# A helical minibinder against the loops of an NlpC/P60 domain

A tyrosine, flanked by a histidine and an aspartate, sits in the middle of a loop rich in glycine and proline. That loop and a short neighbouring one form the binding site on the target, an NlpC/P60 domain-containing protein from the Patescibacteria group. Every structure and effect described here comes from prediction, and none from measurement.

Target sequence: MTNKSKVERLVRLARAQVGRPYYYGVKVTAQPRMFDCSSLVQWLYQKGGIKLPRRSLEQAAQGRSVRRRIELLQPGDLLFFTGEYGHYDPKYPQGIGHVAVYVGDKKTIHAKGVNGNGKVKVVPIIKLWRRPDLVAIRRIFSS

Starting binder, 65 residues: SIKLEIEYFLAYNKKVVAQYDPNDPDSRAAGRRQLRRMKHNKKRFAKDMTPQQKKDLDAYMKVLQ

Predicted complex (target, then binder):
């Protein structure tokens, strides 16, 4: 499969997960029954043949950096945020605790919530773009 | 390890405090966001911080209030 075809499949798979329950810290064996933010991303990319790390902090070190300009986003791009539960290392001293995937058409998909009340959901890109805790944008599939 | 994460977090907060400008609205907004994280992480890291690390975190939080 070409990288374009892999990205198109990833987007279709991501949309198919909308509504799946959110649960923080889920095990791999719970997929695709339920997700947290980084396990959704891990699962999506695994279906495209790429094994990403379990935690969003380590996922933020994968692929290549995308400049922080909204017009440069491509489907499949991962947006990383500090959130409230950030993890810290020298590369990301402000912390990384959340990840969302851009799916094109000015939309993102992420698993978000608290205490099992969250779900995989579609969110307009502009709402996530405006977050002051947006830290990094990464592109996993090379062209 | 959680001990290294605490060290990285405290080092970052020290930089935030050193660069804090209470006369700049953007600095104040960033400070309020970081203060919320400090409060959260004080609870989250309570069992793993040394007494000196707790004292340092409290001092950083005081600057941003």
């Amino acid at each position: 499969m070409t990288n374009k075809s892999k990205v198109e499949r990833l987007v279709r798979l991501a949309r198919a997960q909308v509504g799946r329950p959110y649960y923080y810290g889920v095990k791999v064996t719970a997929q695709p029954r339920m997700f947290d933010c980084s396990s959704l991303v891990q699962w999506l990319y695994q279906k495209g043949g790429i094994k990403l790390p379990r935690r969003s902090l380590e996922q933020a070190a994968q692929g290549r950096s995308v400049r922080r300009r909204i017009e440069l986003l491509q489907p499949g791009d991962l947006l990383f945020f500090t959130g409230e539960y950030g993890h810290y290392d020298p590369k990301y001293p402000q912390g990384i605790g959340h990840v969302a995937v851009y799916v094109g058409d000015k939309k993102t998909i992420h698993a978000k919530g608290v205490n099992g009340n969250g779900k995989v959901k579609v969110v307009p890109i502009i709402k996530l773009w405006r977050r002051p805790d947006l830290v990094a944008i990464r592109r996993i599939f090379s062209s | 390890s959680i001990k290294l994460e605490i060290e990285y977090f405290l080092a970052y907060n020290k930089k935030v405090v050193a660069q804090y400008d209470p006369n700049d609205p953007d600095s104040r907004a960033a400070g309020r966001r970081q203060l919320r994280r400090m409060k959260h992480n004080k609870k989250r890291f309570a069992k793993d911080m040394t007494p000196q690390q707790k004292k340092d975190l409290d001092a950083y939080m005081k600057v941003l209030q």

On the binder's first helix, Glu5 hydrogen-bonds to the target's His87 and the backbone of that central tyrosine, Tyr88, while Tyr8, Phe9 and Tyr12 cover the stretch from Tyr88 to Gln94. On its second helix, Arg33, Arg37, His40, Asn41 and Arg44 meet the target from Thr82 to Tyr88 and at Pro132 and Asp133. All mutations are in the binder, each made on the template, the best design so far.

## 1. Tyr12Phe

Tyr12Phe scores above the starting design and becomes the template. Either ring lies against the target's Pro93 and Gln94, so this packing does not need the hydroxyl. On the other helix, binder Asn41 gains a hydrogen bond to the backbone of target Tyr85, which may account for the improvement.

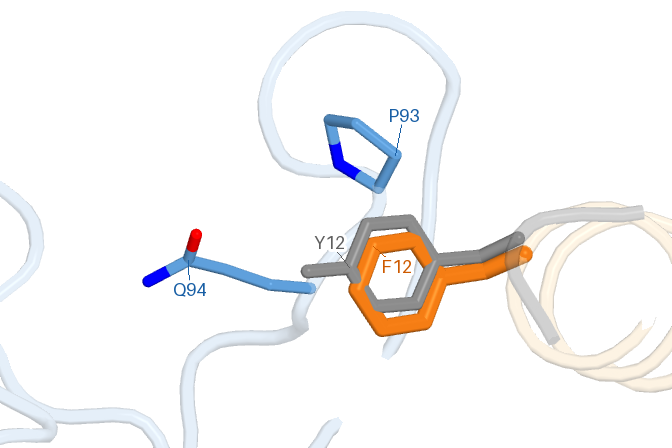
Tyr12Phe beside target Pro93 and Gln94, with the old side chain in gray, the new one in orange and target residues in blue. Throughout, dashed lines are the polar contacts of just the one model drawn; some don't hold up in repeat predictions, and the text doesn't count them.

## 2. Phe12Tyr/Ala29Lys/Arg37Ile

This variant scores about level with the template, which stays. Ile37 still touches target Thr82 but cannot make the arginine's hydrogen bond to the Gly83 backbone or its salt bridge with Asp133. The binder also loses hydrogen bonds from Asn41 to Tyr85 and from Arg44 to His87.

In exchange, Lys29 reaches target Pro132, and binder Arg33 takes over the Asp133 salt bridge, although that brings it near the target's like-charged Arg131. Gains and losses plausibly cancel.

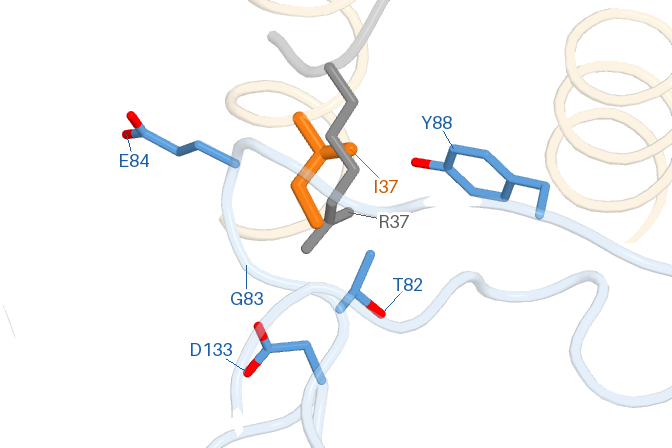
Arg37Ile with target Thr82, Gly83, Glu84, Tyr88 and Asp133.

## 3. Val16Phe

Val16Phe scores far below the template, and the binder can no longer be placed with confidence. Val16 has no steady contact with the target, so lost contacts cannot explain this. Perhaps the larger ring disturbs the packing of the binder's own helices.

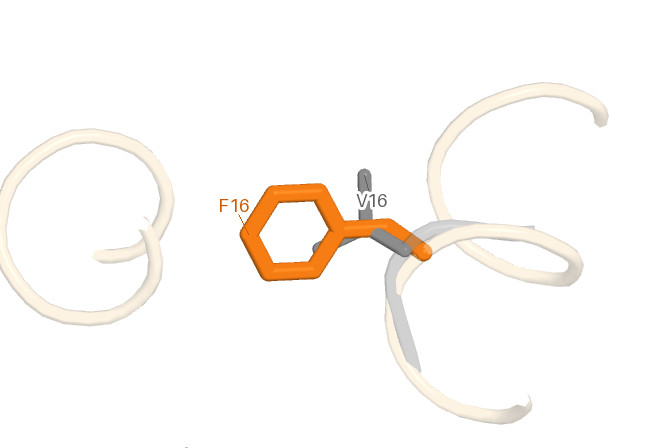
Val16Phe overlaid on the template's pose, with no target residue near enough to draw.

## 4. Glu7Lys/Tyr8Ile/Phe12Tyr

Together these mutations score above the template, and all are carried forward. Ile8 keeps the tyrosine's contacts with target Tyr88, Asp89 and Pro90 and adds Pro93, suggesting that a compact, branched side chain fits well against the prolines. Position 7 makes no steady target contact as either residue. Tyr12 packs as the phenylalanine did, while binder Asn41 gives up its bond to Tyr85. Ile8 is a tempting explanation, but its contribution is not isolated.

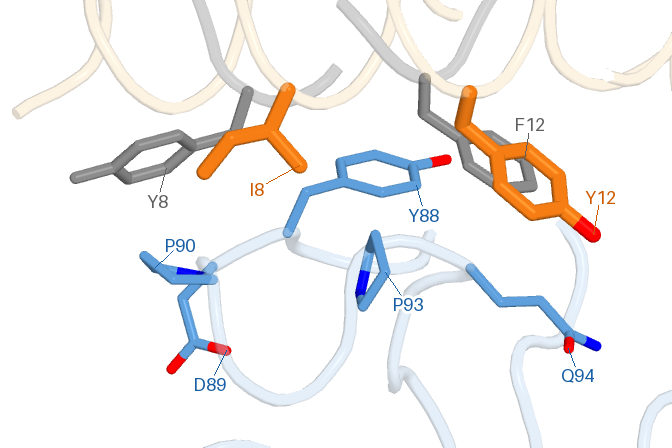
Tyr8Ile and Phe12Tyr against target Tyr88, Asp89, Pro90, Pro93 and Gln94.

## 5. Arg36Asp/Arg37Leu/Arg44Tyr

The variant falls far below the template, with no reliable docking. In the template, Arg36 only grazes target Glu84, but Arg37 bonds to Gly83 and Asp133, and Arg44 to Gly86 and His87. Replacing these arginines and adding an acid probably suits this acidic surface poorly, though no single mutation can be blamed.

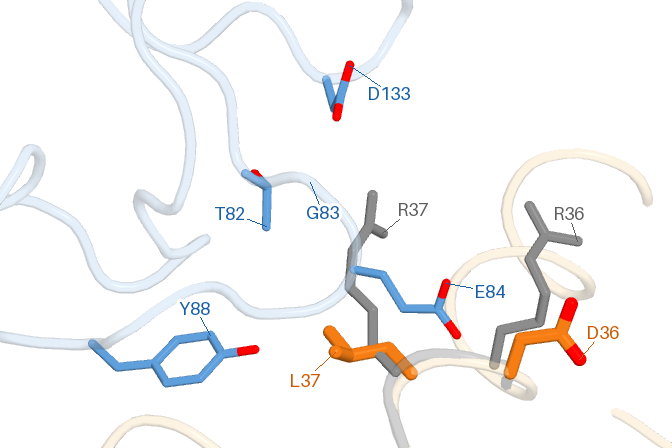
Arg37Leu and Arg36Asp overlaid on the template's pose, near target Thr82, Gly83, Glu84 and Asp133.

## 6. Arg33Glu

Arg33Glu scores below the template. The glutamate still rests on target Pro132, and binder His40 even adds a contact with Glu84, so the packing does not explain the drop. A likelier cause is the new negative charge close to the target's Asp133.

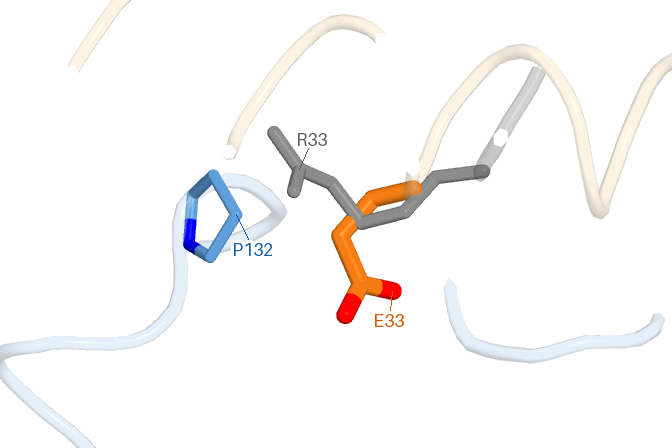
Arg33Glu next to target Pro132.

## 7. Arg33Leu

With leucine at the same position, the design scores about even with the template and is not kept. Leu33 makes only glancing contact with target Pro132, while binder Leu4 picks up Pro90. A positive charge seems dispensable here, which suggests that the glutamate's penalty comes from introducing an acid.

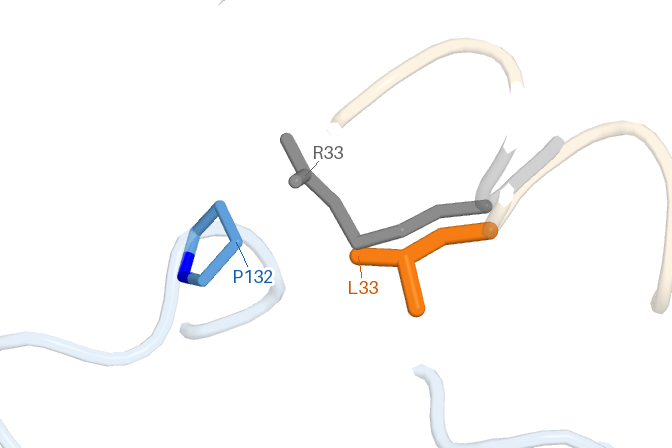
Arg33Leu next to target Pro132.

## 8. Phe9Lys/Tyr12Leu/Arg33Tyr

This combination lands far below the template, and its binding mode is uncertain. It removes the Phe9 ring from target Tyr88 and the Tyr12 ring from Pro93 and Gln94, and puts a tyrosine beside Pro132. Since position 33 accepts leucine, the missing rings on the first helix are the stronger suspects, though neither is tested alone.

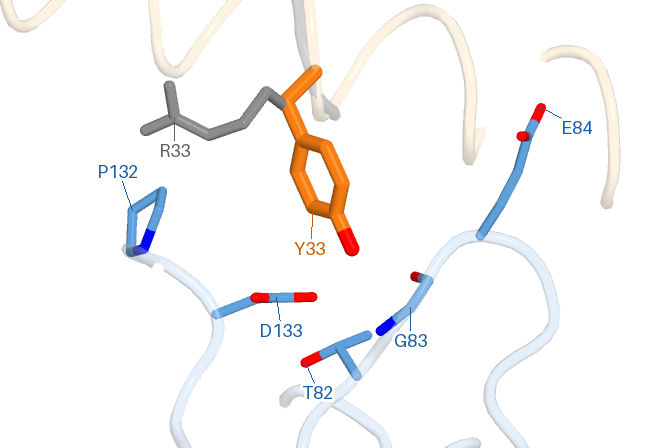
Arg33Tyr overlaid on the template's pose, near target Thr82, Glu84, Pro132 and Asp133.

## 9. Tyr12His/Arg37Glu/Arg44Ser

The result scores far below the template and yields no dependable complex. Glu37 would face target Asp133 and Glu84 with a like charge, and Ser44 is probably too short to reach Gly86 and His87. His12 offers Pro93 a smaller, more polar ring. Any of these could contribute.

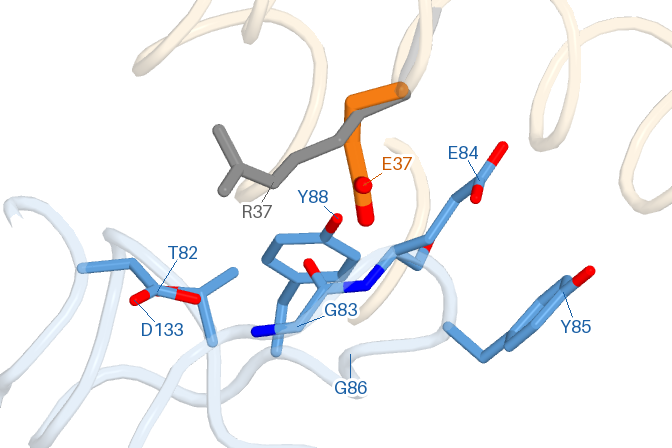
Arg37Glu overlaid on the template's pose, near target Thr82, Gly83, Glu84 and Asp133.

## 10. Asn41Phe

On its own, Asn41Phe drops the design far below the template, leaving its placement unresolved. The asparagine hydrogen-bonds to target Tyr88. Phenylalanine cannot make that bond and needs much more room, so either lost polarity or crowding could be responsible.

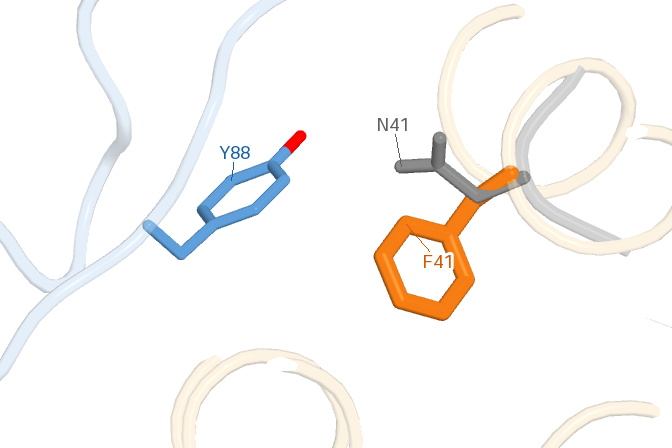
Asn41Phe overlaid on the template's pose, beside target Tyr88.

## 11. Glu5Val

Glu5Val scores far below the template, with no convincing position on the target. Glu5 packs against target His87 and Tyr88 and hydrogen-bonds to both, the latter through its backbone. Valine has neither the reach nor the acceptor oxygens, so the binder probably loses an anchor that sets its position along the loop.

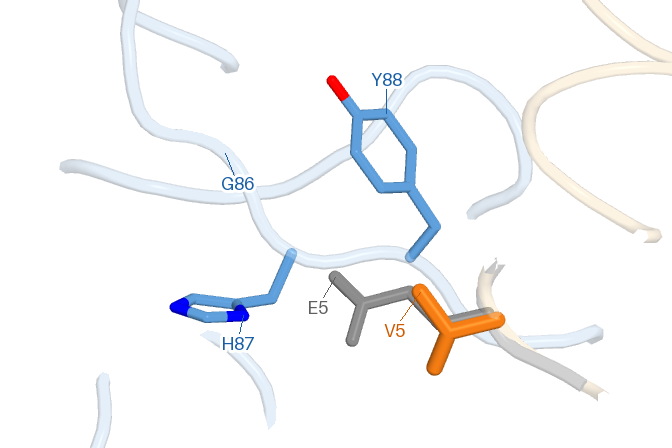
Glu5Val overlaid on the template's pose, beside target Gly86, His87 and Tyr88.

## 12. Arg36Asn

Arg36Asn scores much the same as the template, which is retained. The arginine's faint contact with target Glu84 disappears at no evident cost. This argues that losing Arg36 is not, in itself, what undoes variant 5, although the aspartate placed there could still matter.

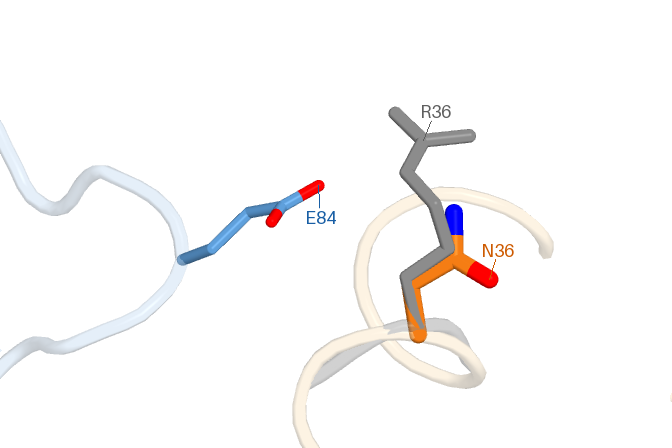
Arg36Asn near target Glu84.

## 13. Ile8Trp

Tryptophan at position 8 scores far below the template. The binder still docks, with Trp8 on target Tyr88, Asp89 and Pro90, but the Pro93 contact is gone. The original tyrosine lacks that contact too, so its loss may be only part of the story; the bulky indole may also sit awkwardly against the loop.

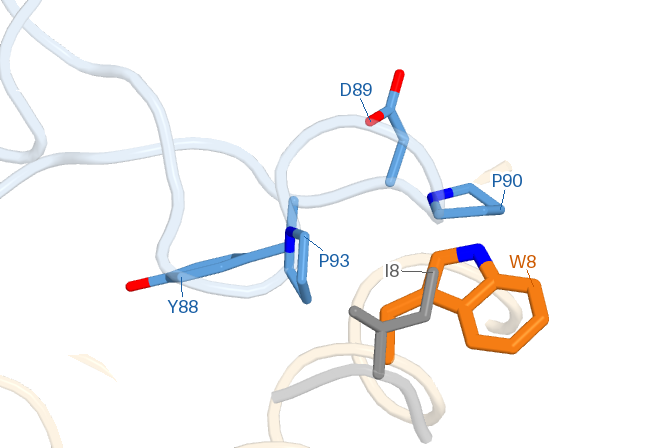
Ile8Trp with target Tyr88, Asp89, Pro90 and Pro93.

## 14. Ile8Leu/Arg33Lys/Arg36Ala

These mutations score far below the template and give no trustworthy docking. Positions 33 and 36 have each tolerated a substitution, which casts suspicion on Leu8, whose different branching might fit target Pro90 and Pro93 less well. That remains a guess, and the contacts do not explain so large a fall.

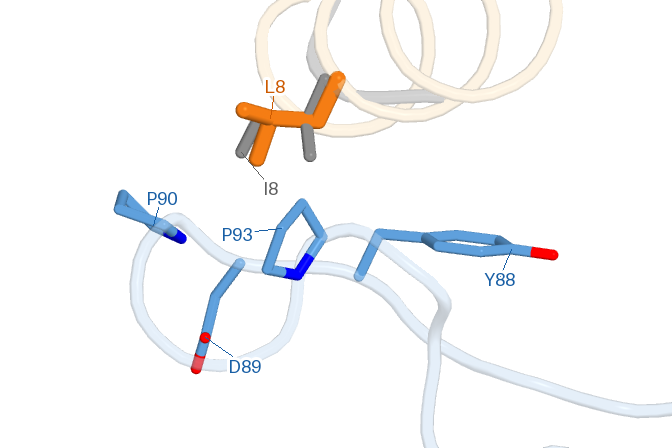
Ile8Leu with target Tyr88, Asp89, Pro90 and Pro93.

## 15. Glu5Met/His40Phe/Arg44Gly

Far below the template is where this variant scores, without a well-defined complex. Met5 lacks the carboxylate that engages target His87 and Tyr88, and Gly44 has no side chain to offer Gly86 or His87, so His87 loses its partners on both helices. The effect of replacing His40, which lies against target Tyr85, cannot be separated out.

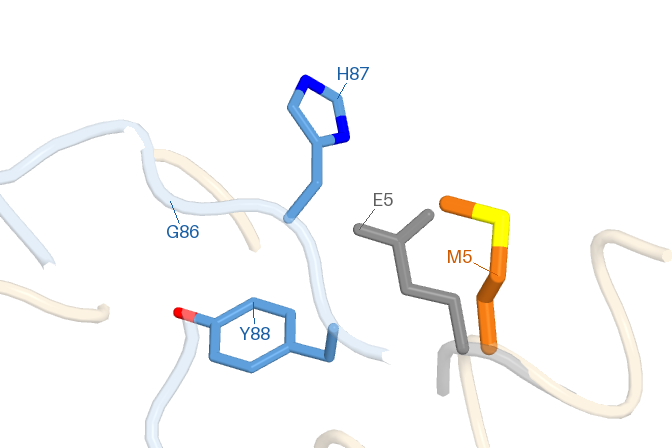
Glu5Met overlaid on the template's pose, beside target Gly86, His87 and Tyr88.

## 16. Glu5Leu

Glu5Leu scores far below the template, and the binder finds no settled position. Leucine is closer to glutamate in length than valine is, yet does not rescue the design. The common thread at this position appears to be the missing hydrogen bonds to target His87 and Tyr88.

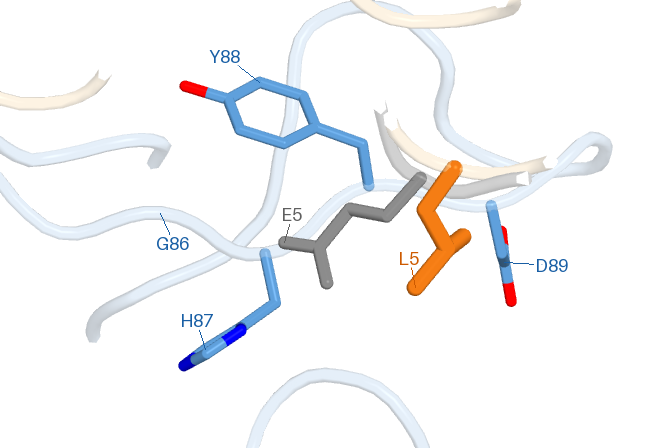
Glu5Leu overlaid on the template's pose, beside target Gly86, His87, Tyr88 and Asp89.

## What the target wants

The best design is variant 4, which differs from the start by Glu7Lys/Tyr8Ile. It scores far above the starting design, and its predicted interface is confident.

Final sequence: SIKLEIKIFLAYNKKVVAQYDPNDPDSRAAGRRQLRRMKHNKKRFAKDMTPQQKKDLDAYMKVLQ

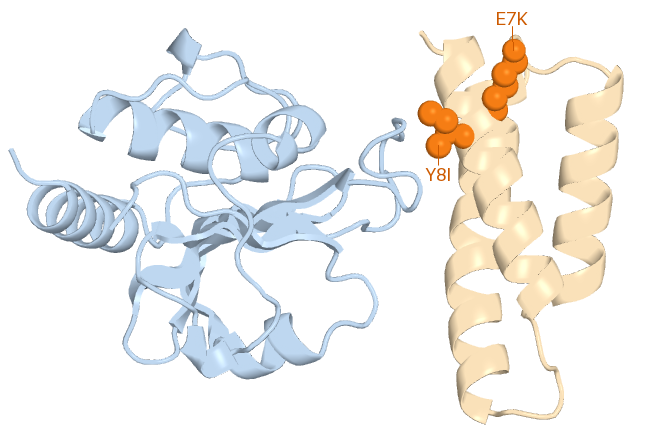
The final complex, with the target in pale blue, the binder in pale orange and side chains that differ from the start as orange spheres.

The predictions favor hydrogen-bonding partners around the target's His87 and Tyr88. Binder Glu5 and Asn41 have the clearest support, since single hydrophobic replacements at either position score far lower. Along the stretch from Tyr88 to Gln94, they favor isoleucine at binder position 8, with Phe9 and a tyrosine or phenylalanine at position 12 alongside.

On the second helix, the best model keeps Arg37 paired with target Asp133, His40 against Tyr85, and Arg44 bonded to Gly86 and His87. These positions are only mutated in combination, so the evidence is weaker, and Arg37 can be replaced in a variant where Arg33 supplies the salt bridge. Positions 33 and 36 accept neutral residues such as leucine and asparagine, respectively.

For predicted binding, the changes to avoid are an acid near target Asp133, hydrophobic side chains at binder positions 5 and 41, tryptophan at position 8, and a bulky ring at position 16.